Engineer: This site on Candida glabrata FK506-binding protein 2 is a hydrophobic pocket rimmed by charged side chains and exposed backbone. How can a nanobody suit both kinds of surface?

The target is: SKSKSDGLKFEITKKIPISKCKLKALPGDMVSVHYTGSLAENGKVFDSSLRRNEPIQFKLGAGQVIAGWEQGITGMCLGEKRTLHIPPELAYGSRGAGGVIPPNAVLDFDVELVDIARN

The starting nanobody is: QVQLQESGGGLVQAGGSLRLSCAASGYNFSEYIMGWYRQAPGKEREFVAAIYTDGSANYADSVKGRFTISRDNAKNTVYLQMNSLKPEDTAVYYCAAMGFYLLRLKEYWGQGTQVTVSS

Co-folded model of the target and the binder:
Amino acid sequence: SKSKSDGLKFEITKKIPISKCKLKALPGDMVSVHYTGSLAENGKVFDSSLRRNEPIQFKLGAGQVIAGWEQGITGMCLGEKRTLHIPPELAYGSRGAGGVIPPNAVLDFDVELVDIARN
Amino acid sequence: QVQLQESGGGLVQAGGSLRLSCAASGYNFSEYIMGWYRQAPGKEREFVAAIYTDGSANYADSVKGRFTISRDNAKNTVYLQMNSLKPEDTAVYYCAAMGFYLLRLKEYWGQGTQVTVSS
Repeated sequence: SKSKSDGLKFEITKKIPISKCKLKALPGDMVSVHYTGSLAENGKVFDSSLRRNEPIQFKLGAGQVIAGWEQGITGMCLGEKRTLHIPPELAYGSRGAGGVIPPNAVLDFDVELVDIARN
Repeated sequence: QVQLQESGGGLVQAGGSLRLSCAASGYNFSEYIMGWYRQAPGKEREFVAAIYTDGSANYADSVKGRFTISRDNAKNTVYLQMNSLKPEDTAVYYCAAMGFYLLRLKEYWGQGTQVTVSS
């Protein structure tokens, strides 16, 4: 299935049934996410947690990651996978990043929410 | 923590060729995007080429078809083969190792090697 929010598009690639969704990611949570990020234009992978065998951890809603992640991970069930299609205004914008992310790049992220720590 | 040493710079006549090498030491070379940048006197440093972790490459328009970036993960080395050199290619060439941390690009730079193309 697909969902849209202010230019962000995503597809749920592993759905957690409502009856089994024990916990959803909310702002303020410490979340752990496995991901692979690629340039939508050509499929080139620029970053992946899987090669490091270690998910990244961050506080959701705290501006620690790009805005498209803030939007696309909020509301995920624990264990859910999504593909996020992130427009440049929710990613690296017209500036890009060091020639590695071109200006105005649309990004694709495969993400898996592997842990939620809530105080 | 990544340390980079460039070599292979020098003086070459227009139309000639030169091969730059960049030896990397430190953590997990195969996980970095490697790149070459250059800075001519009085100009800002500019992107030349990058090679992603999957081996695919990206080039600045000014060097496409003339320069080739490659990597040898077993030797922790990245190369820039420069053919059909022009006086406009004269610059200090910098090797960079690039990785993402919390989706922000981190760059580690070498000291640079001078390339001078005489007409």

Analyst: All structures and binding effects here are predictions, not experimental measurements. Numbering is sequential along each chain, not by an antibody scheme, and substitutions are always in the binder.

Engineer: What about N58->R/R104->K? N58 in CDR2 grazes target K44 and G99, and R104 in CDR3 hydrogen-bonds to the target's G63 backbone.

Analyst: The variant ranks level with the start, which remains the parent sequence. R58 bonds to the target's G99 backbone and meets its P102, while K104 drops the G63 bond. Gain and loss may cancel.

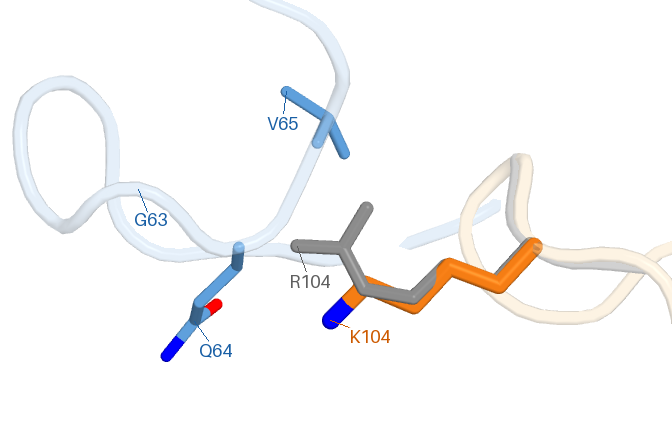
R104->K near target G63, Q64 and V65, with the old side chain gray, the new one orange and target residues blue. These views use one predicted model apiece and draw its polar contacts as dashes; the description keeps to bonds found in a majority of the models.

Engineer: And I33->F/F100->H? I33 in CDR1 rests on target F46 and V100; F100 in CDR3 touches both, plus target D47, Y92 and I101.

Analyst: Predicted affinity falls sharply, and no reliable pose emerges. This largely nonpolar patch may resist extra bulk, a polar ring, or both.

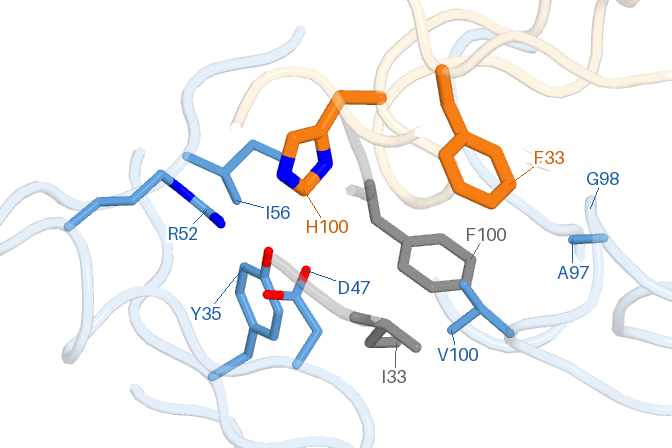
I33->F/F100->H with target residues including Y35, D47 and V100.

Engineer: In E31->D/R104->L, E31 only brushes target R51 and R52, while R104 has its backbone bond.

Analyst: It probably ranks lower. D31 forms a salt bridge with target R51, but binder T53 loses its bond there, and leucine cannot replace arginine's bond. The losses may outweigh the bridge.

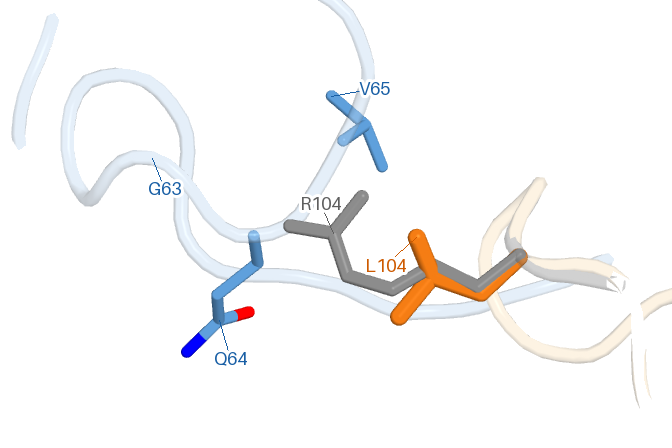
R104->L near target G63, Q64 and V65.

Engineer: How does F100->K/L103->I fare? F100 covers the nonpolar patch. L103 sits in the pocket among target Y35, V65, I66, W69 and F109, its backbone bonded to target Y92.

Analyst: It scores far below the parent sequence, without a dependable pose. Burying a charge is a plausible cost, and isoleucine's earlier branching may also fit poorly.

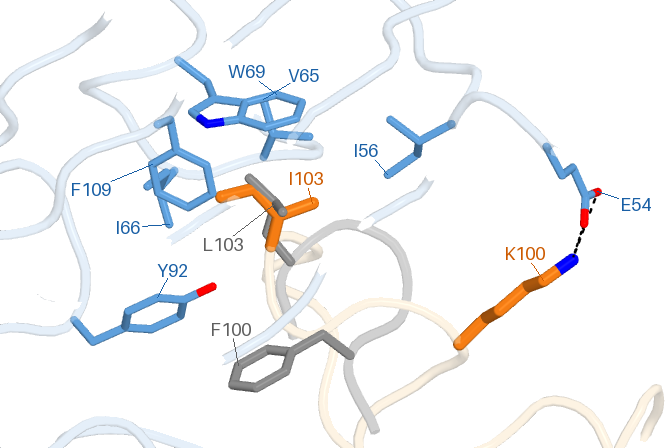
F100->K/L103->I with target residues including V65, W69 and Y92.

Engineer: Consider E31->L/T53->A/Y101->D. E31 skims target R51 and R52, T53 lies against and hydrogen-bonds to that R51, and Y101 has no steady partner.

Analyst: These substitutions are predicted to impair binding. L31 leans on both arginines, but A53 hardly reaches target R51. Losing the threonine hydroxyl may contribute.

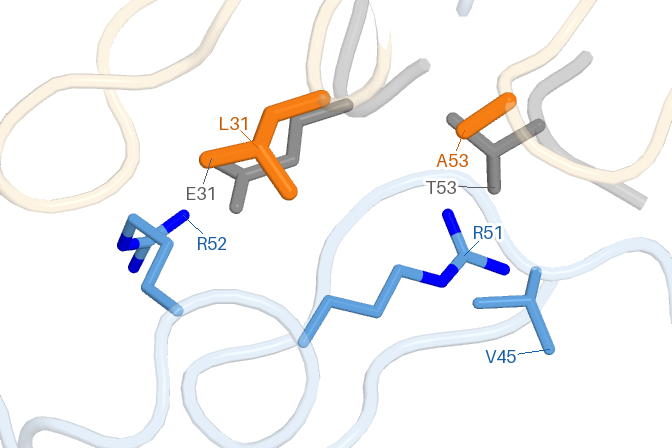
E31->L/T53->A near target V45, R51 and R52.

Engineer: What of Y52->W/D54->Y/L103->H? Y52 contacts target K44, F46 and V100, bonding to the V100 backbone. D54 grazes target V45, and L103 fills the pocket.

Analyst: The variant ranks far lower. W52 and Y54 spread over more of the rim, but the V100 bond disappears. H103 bonds to the target's I66 backbone while leaving its Y35 and F109. A polar ring is probably a poor exchange for leucine there.

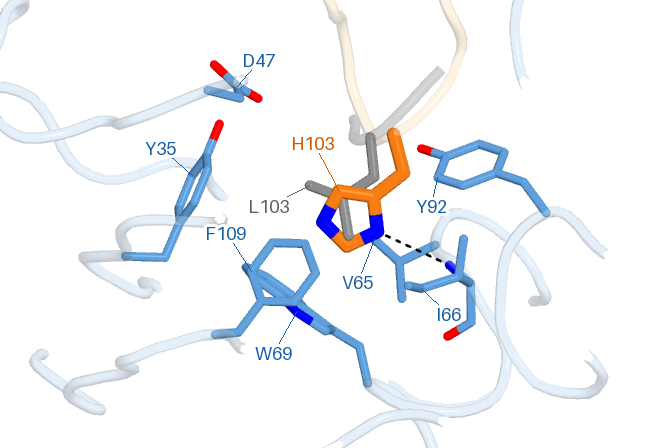
L103->H with target residues including Y35, I66, W69 and F109.

Engineer: And S56->E/R104->L? S56 rests against target K44, and R104 bonds to target G63.

Analyst: It is predicted to bind much more weakly. The pose is too uncertain for contacts to explain why, though both variants with L104 point downward.

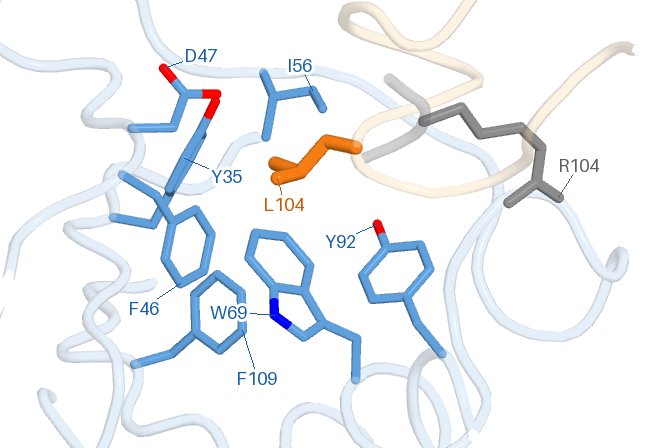
R104->L with target residues including Y35, F46 and W69.

Engineer: F100->K/L105->K replaces the ring on the nonpolar patch and a leucine touching target A97.

Analyst: Predicted affinity falls steeply, with no trustworthy pose. Both K100 variants behave this way, suggesting that charge is unwelcome there, although neither isolates it.

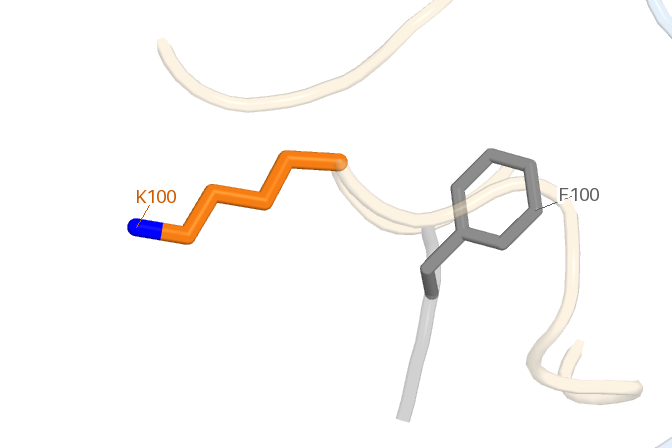
F100->K, with the old binder laid onto the new pose and no target residue close enough to draw.

Engineer: What about S56->D/A57->T? Both meet target K44, S56 by packing and A57 through a backbone hydrogen bond.

Analyst: The pair scores below the parent sequence. Both contacts persist, and framework Y37 shifts its bond from target G98 to G99. Nothing there clearly explains the drop.

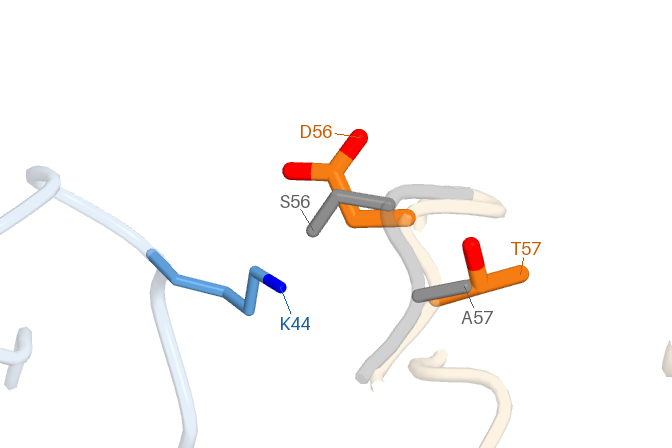
S56->D/A57->T beside target K44.

Engineer: In D54->G/N58->R, the old contacts are faint: D54 with target V45, and N58 with target K44 and G99.

Analyst: This is predicted to improve binding and becomes the parent sequence. R58 again bonds to the target's G99 backbone and lies against its P102, while G54 just brushes target R51. Glycine may ease the CDR2 turn as arginine extends the interface, but their shares are unresolved.

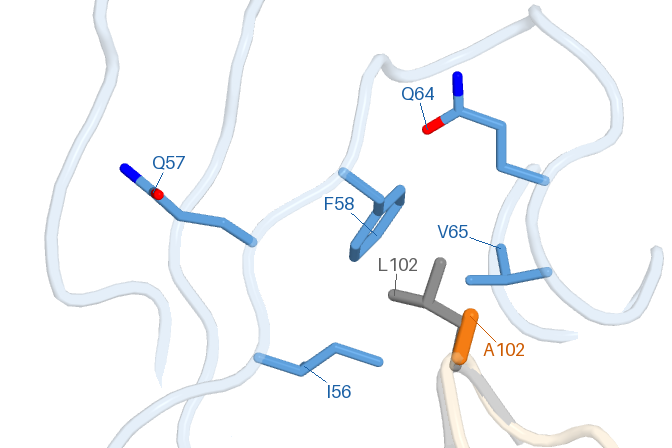
L102->A near target I56, Q64 and V65.

Engineer: That pair comes after I33->N/L102->A/E107->Q, which is made from the starting sequence. How does that earlier variant compare? I33 lies on target F46 and V100, L102 skims the pocket edge around target I56 and V65, and E107 grazes target G98.

Analyst: It ranks lower than the start and is not kept. N33 trades nonpolar packing for a bond to the target's F46 backbone, and binder L103 loses target F109. The bond probably fails to repay that packing. D54->G/N58->R is therefore the change carried forward.

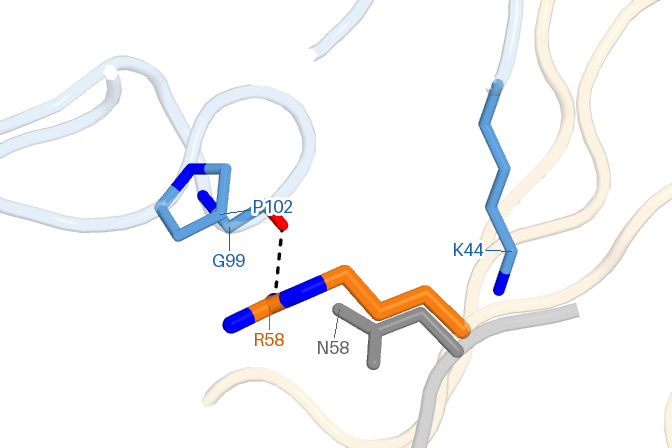
N58->R near target K44, G99 and P102.

Engineer: On that parent sequence, what does E31->W/I33->L/L102->H do? E31 now touches target R52, I33 lies on target F46 and V100, and L102 skims the pocket edge.

Analyst: Predicted affinity falls. Yet W31 covers target R51 and R52, L33 keeps both partners, and H102 meets target I56 and V65 and bonds to the Q57 backbone. The contacts leave the decline unexplained.

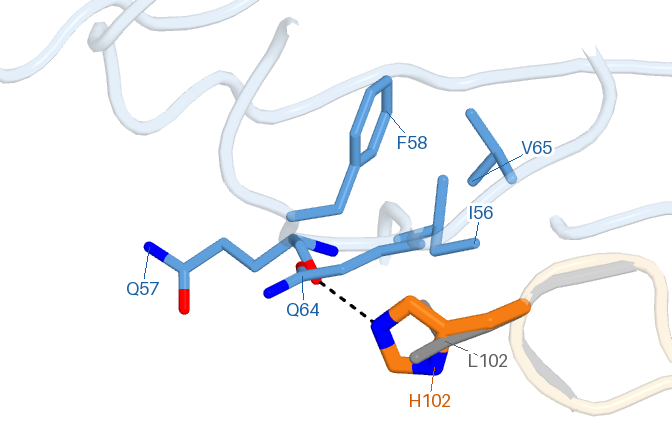
L102->H near target I56, Q57 and V65.

Engineer: And F100->I/L102->A, on the nonpolar patch and the pocket edge?

Analyst: It scores far below the parent sequence and has no settled pose. Hydrophobicity alone may not replace the broad, flat ring, though A102 could contribute.

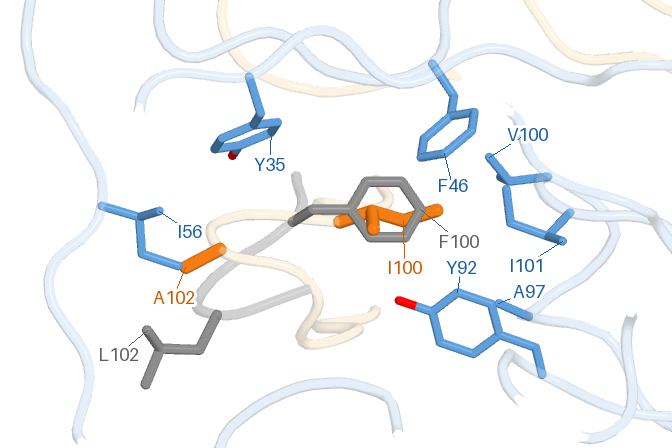
F100->I/L102->A with target residues including F46, Y92 and V100.

Engineer: Take T53->Y/A57->F/L105->E. T53 bonds to target R51, A57 to target K44, and L105 touches target A97.

Analyst: It is predicted to impair binding severely. Y53 and E105 gain bonds to the target backbone, but F57 loses the K44 bond, and the binder gives up packing against target G99, V100 and P102. Added bulk or charge may unsettle its seat on that loop.

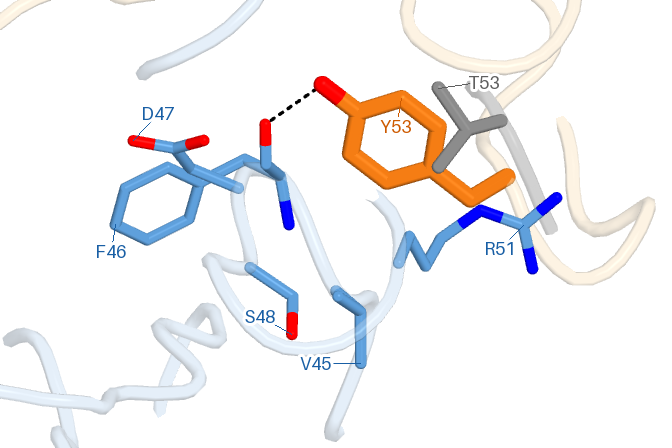
T53->Y near target V45, F46, D47 and R51.

Engineer: How about I33->H/L102->T? I33 contacts target F46 and V100, and L102 lightly meets the pocket edge.

Analyst: This ranks much lower. H33 keeps both partners and bonds to the target's F46 backbone, and T102 rests on target I56. Binder L103 again loses target F109, so poorer seating in the pocket is one possible cause.

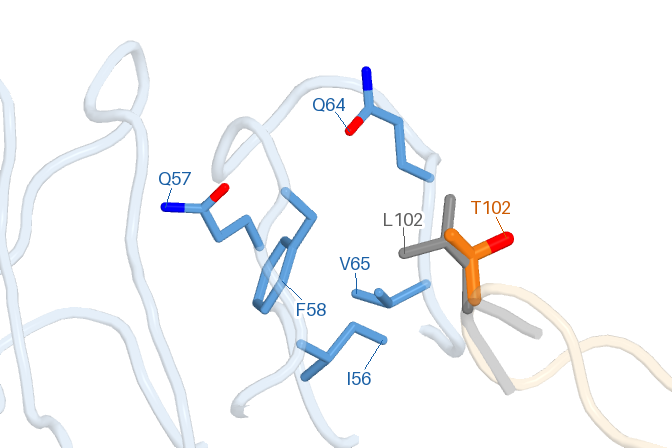
L102->T near target I56, Q57 and V65.

Engineer: What does S56->D/A57->T do on the current parent sequence? Both old residues still contact target K44.

Analyst: Here predicted affinity rises, and the pair is carried forward. The K44 contacts remain, and binder L105 gains target V100. Since the same pair scores below the start, the background matters. With D54 gone and R58 present, CDR2 may accommodate a new negative charge more easily.

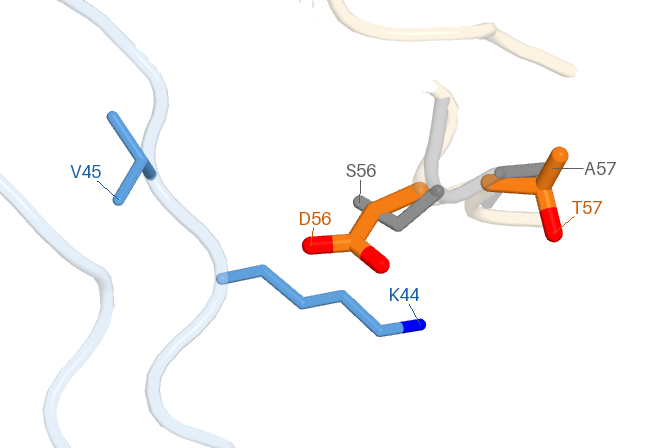
S56->D/A57->T beside target K44 and V45.

Engineer: And D56->N/R104->K? D56 lies against target K44, and R104 bonds to target G63.

Analyst: The variant is predicted to bind more weakly. N56 keeps its contact, K104 loses the bond, and binder L105 leaves target V100. Removing a negative charge beside lysine may be part of the cost.

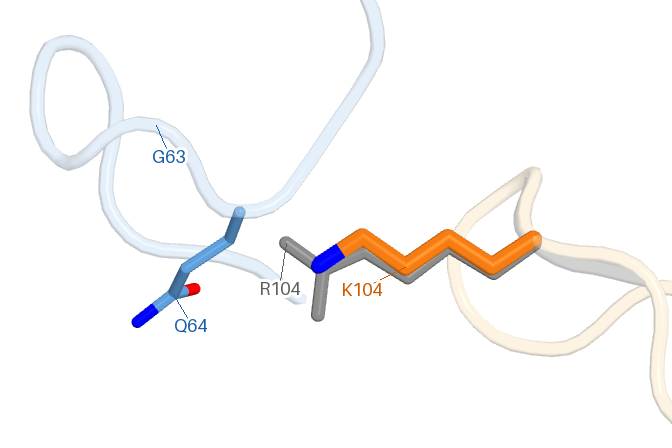
R104->K near target G63 and Q64.

Engineer: Consider G99->R/R104->K/E107->A. Binder G99 has no steady contact, R104 bonds to target G63, and E107 brushes target G98.

Analyst: It scores above the parent sequence and replaces it. The contacts do not explain this: R99 approaches the like-charged target R52, K104 loses the bond, and A107 has no regular partner. A change in CDR3's preferred shape is conceivable.

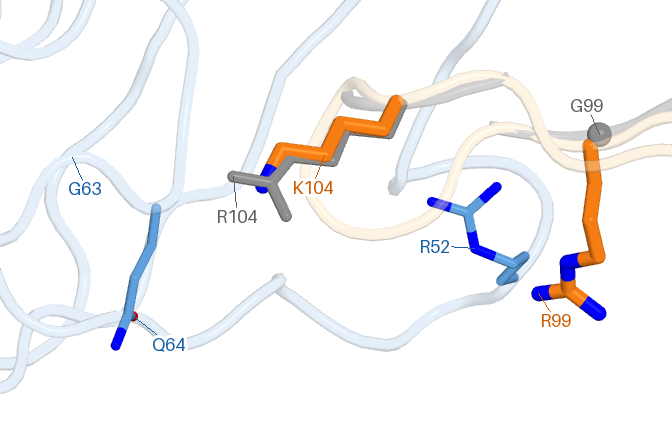
G99->R/R104->K with target R52, G63 and Q64.

Engineer: What about N28->T/R58->N/R99->K? N28 has no lasting contact, R58 engages target G99 and P102, and R99 is near target R52.

Analyst: The ranking is essentially unchanged, so the parent sequence stays. N58 keeps the backbone bond without touching target P102, K99 remains near target R52, and T28 stays free. Arginine therefore seems dispensable at both positions.

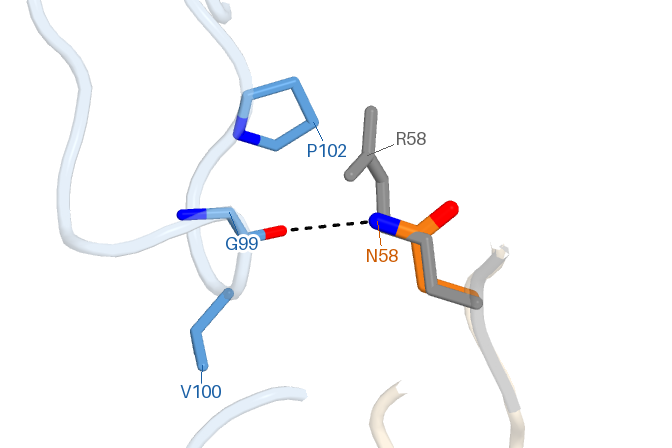
R58->N near target G99, V100 and P102.

Engineer: Which design is best overall?

Analyst: The one carrying D54->G/S56->D/A57->T/N58->R/G99->R/R104->K/E107->A. It ranks far higher than the start, with a confidently predicted interface.

Its sequence is: QVQLQESGGGLVQAGGSLRLSCAASGYNFSEYIMGWYRQAPGKEREFVAAIYTGGDTRYADSVKGRFTISRDNAKNTVYLQMNSLKPEDTAVYYCAAMRFYLLKLKAYWGQGTQVTVSS

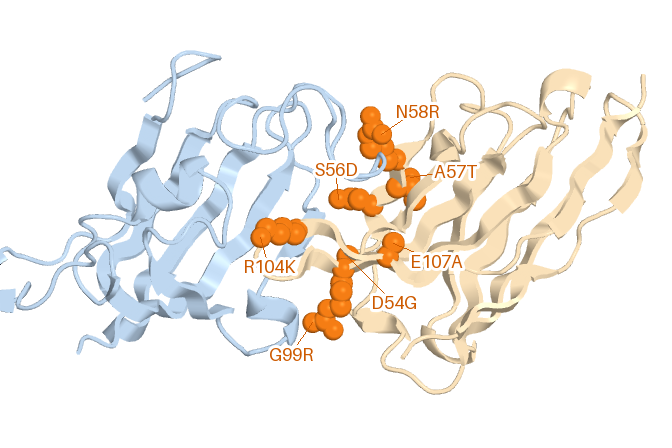
The final complex, with the target pale blue, the binder pale orange and side chains that differ from the start as orange spheres.

Engineer: What does this target want from a binder?

Analyst: The predictions favor a nonpolar center: leucine at binder position 103 in the pocket, phenylalanine at 100 against target F46, V100 and I101, and binder I33, Y52, M98 and L105 gathered around target V100. At the rim, they favor hydrogen bonds from binder Y37, Y52 and position 58 to the backbone of target G98 through V100. Binder D56 and T57 suit target K44 once G54 and R58 are present, and the best design does without the bond to target G63.

They disfavor variants that put polar or charged groups at binder positions 33, 100, 103 or 105, or add large rings to CDR2, although these substitutions always come with others. Extra hydrogen bonds do not appear to compensate for disturbed central packing.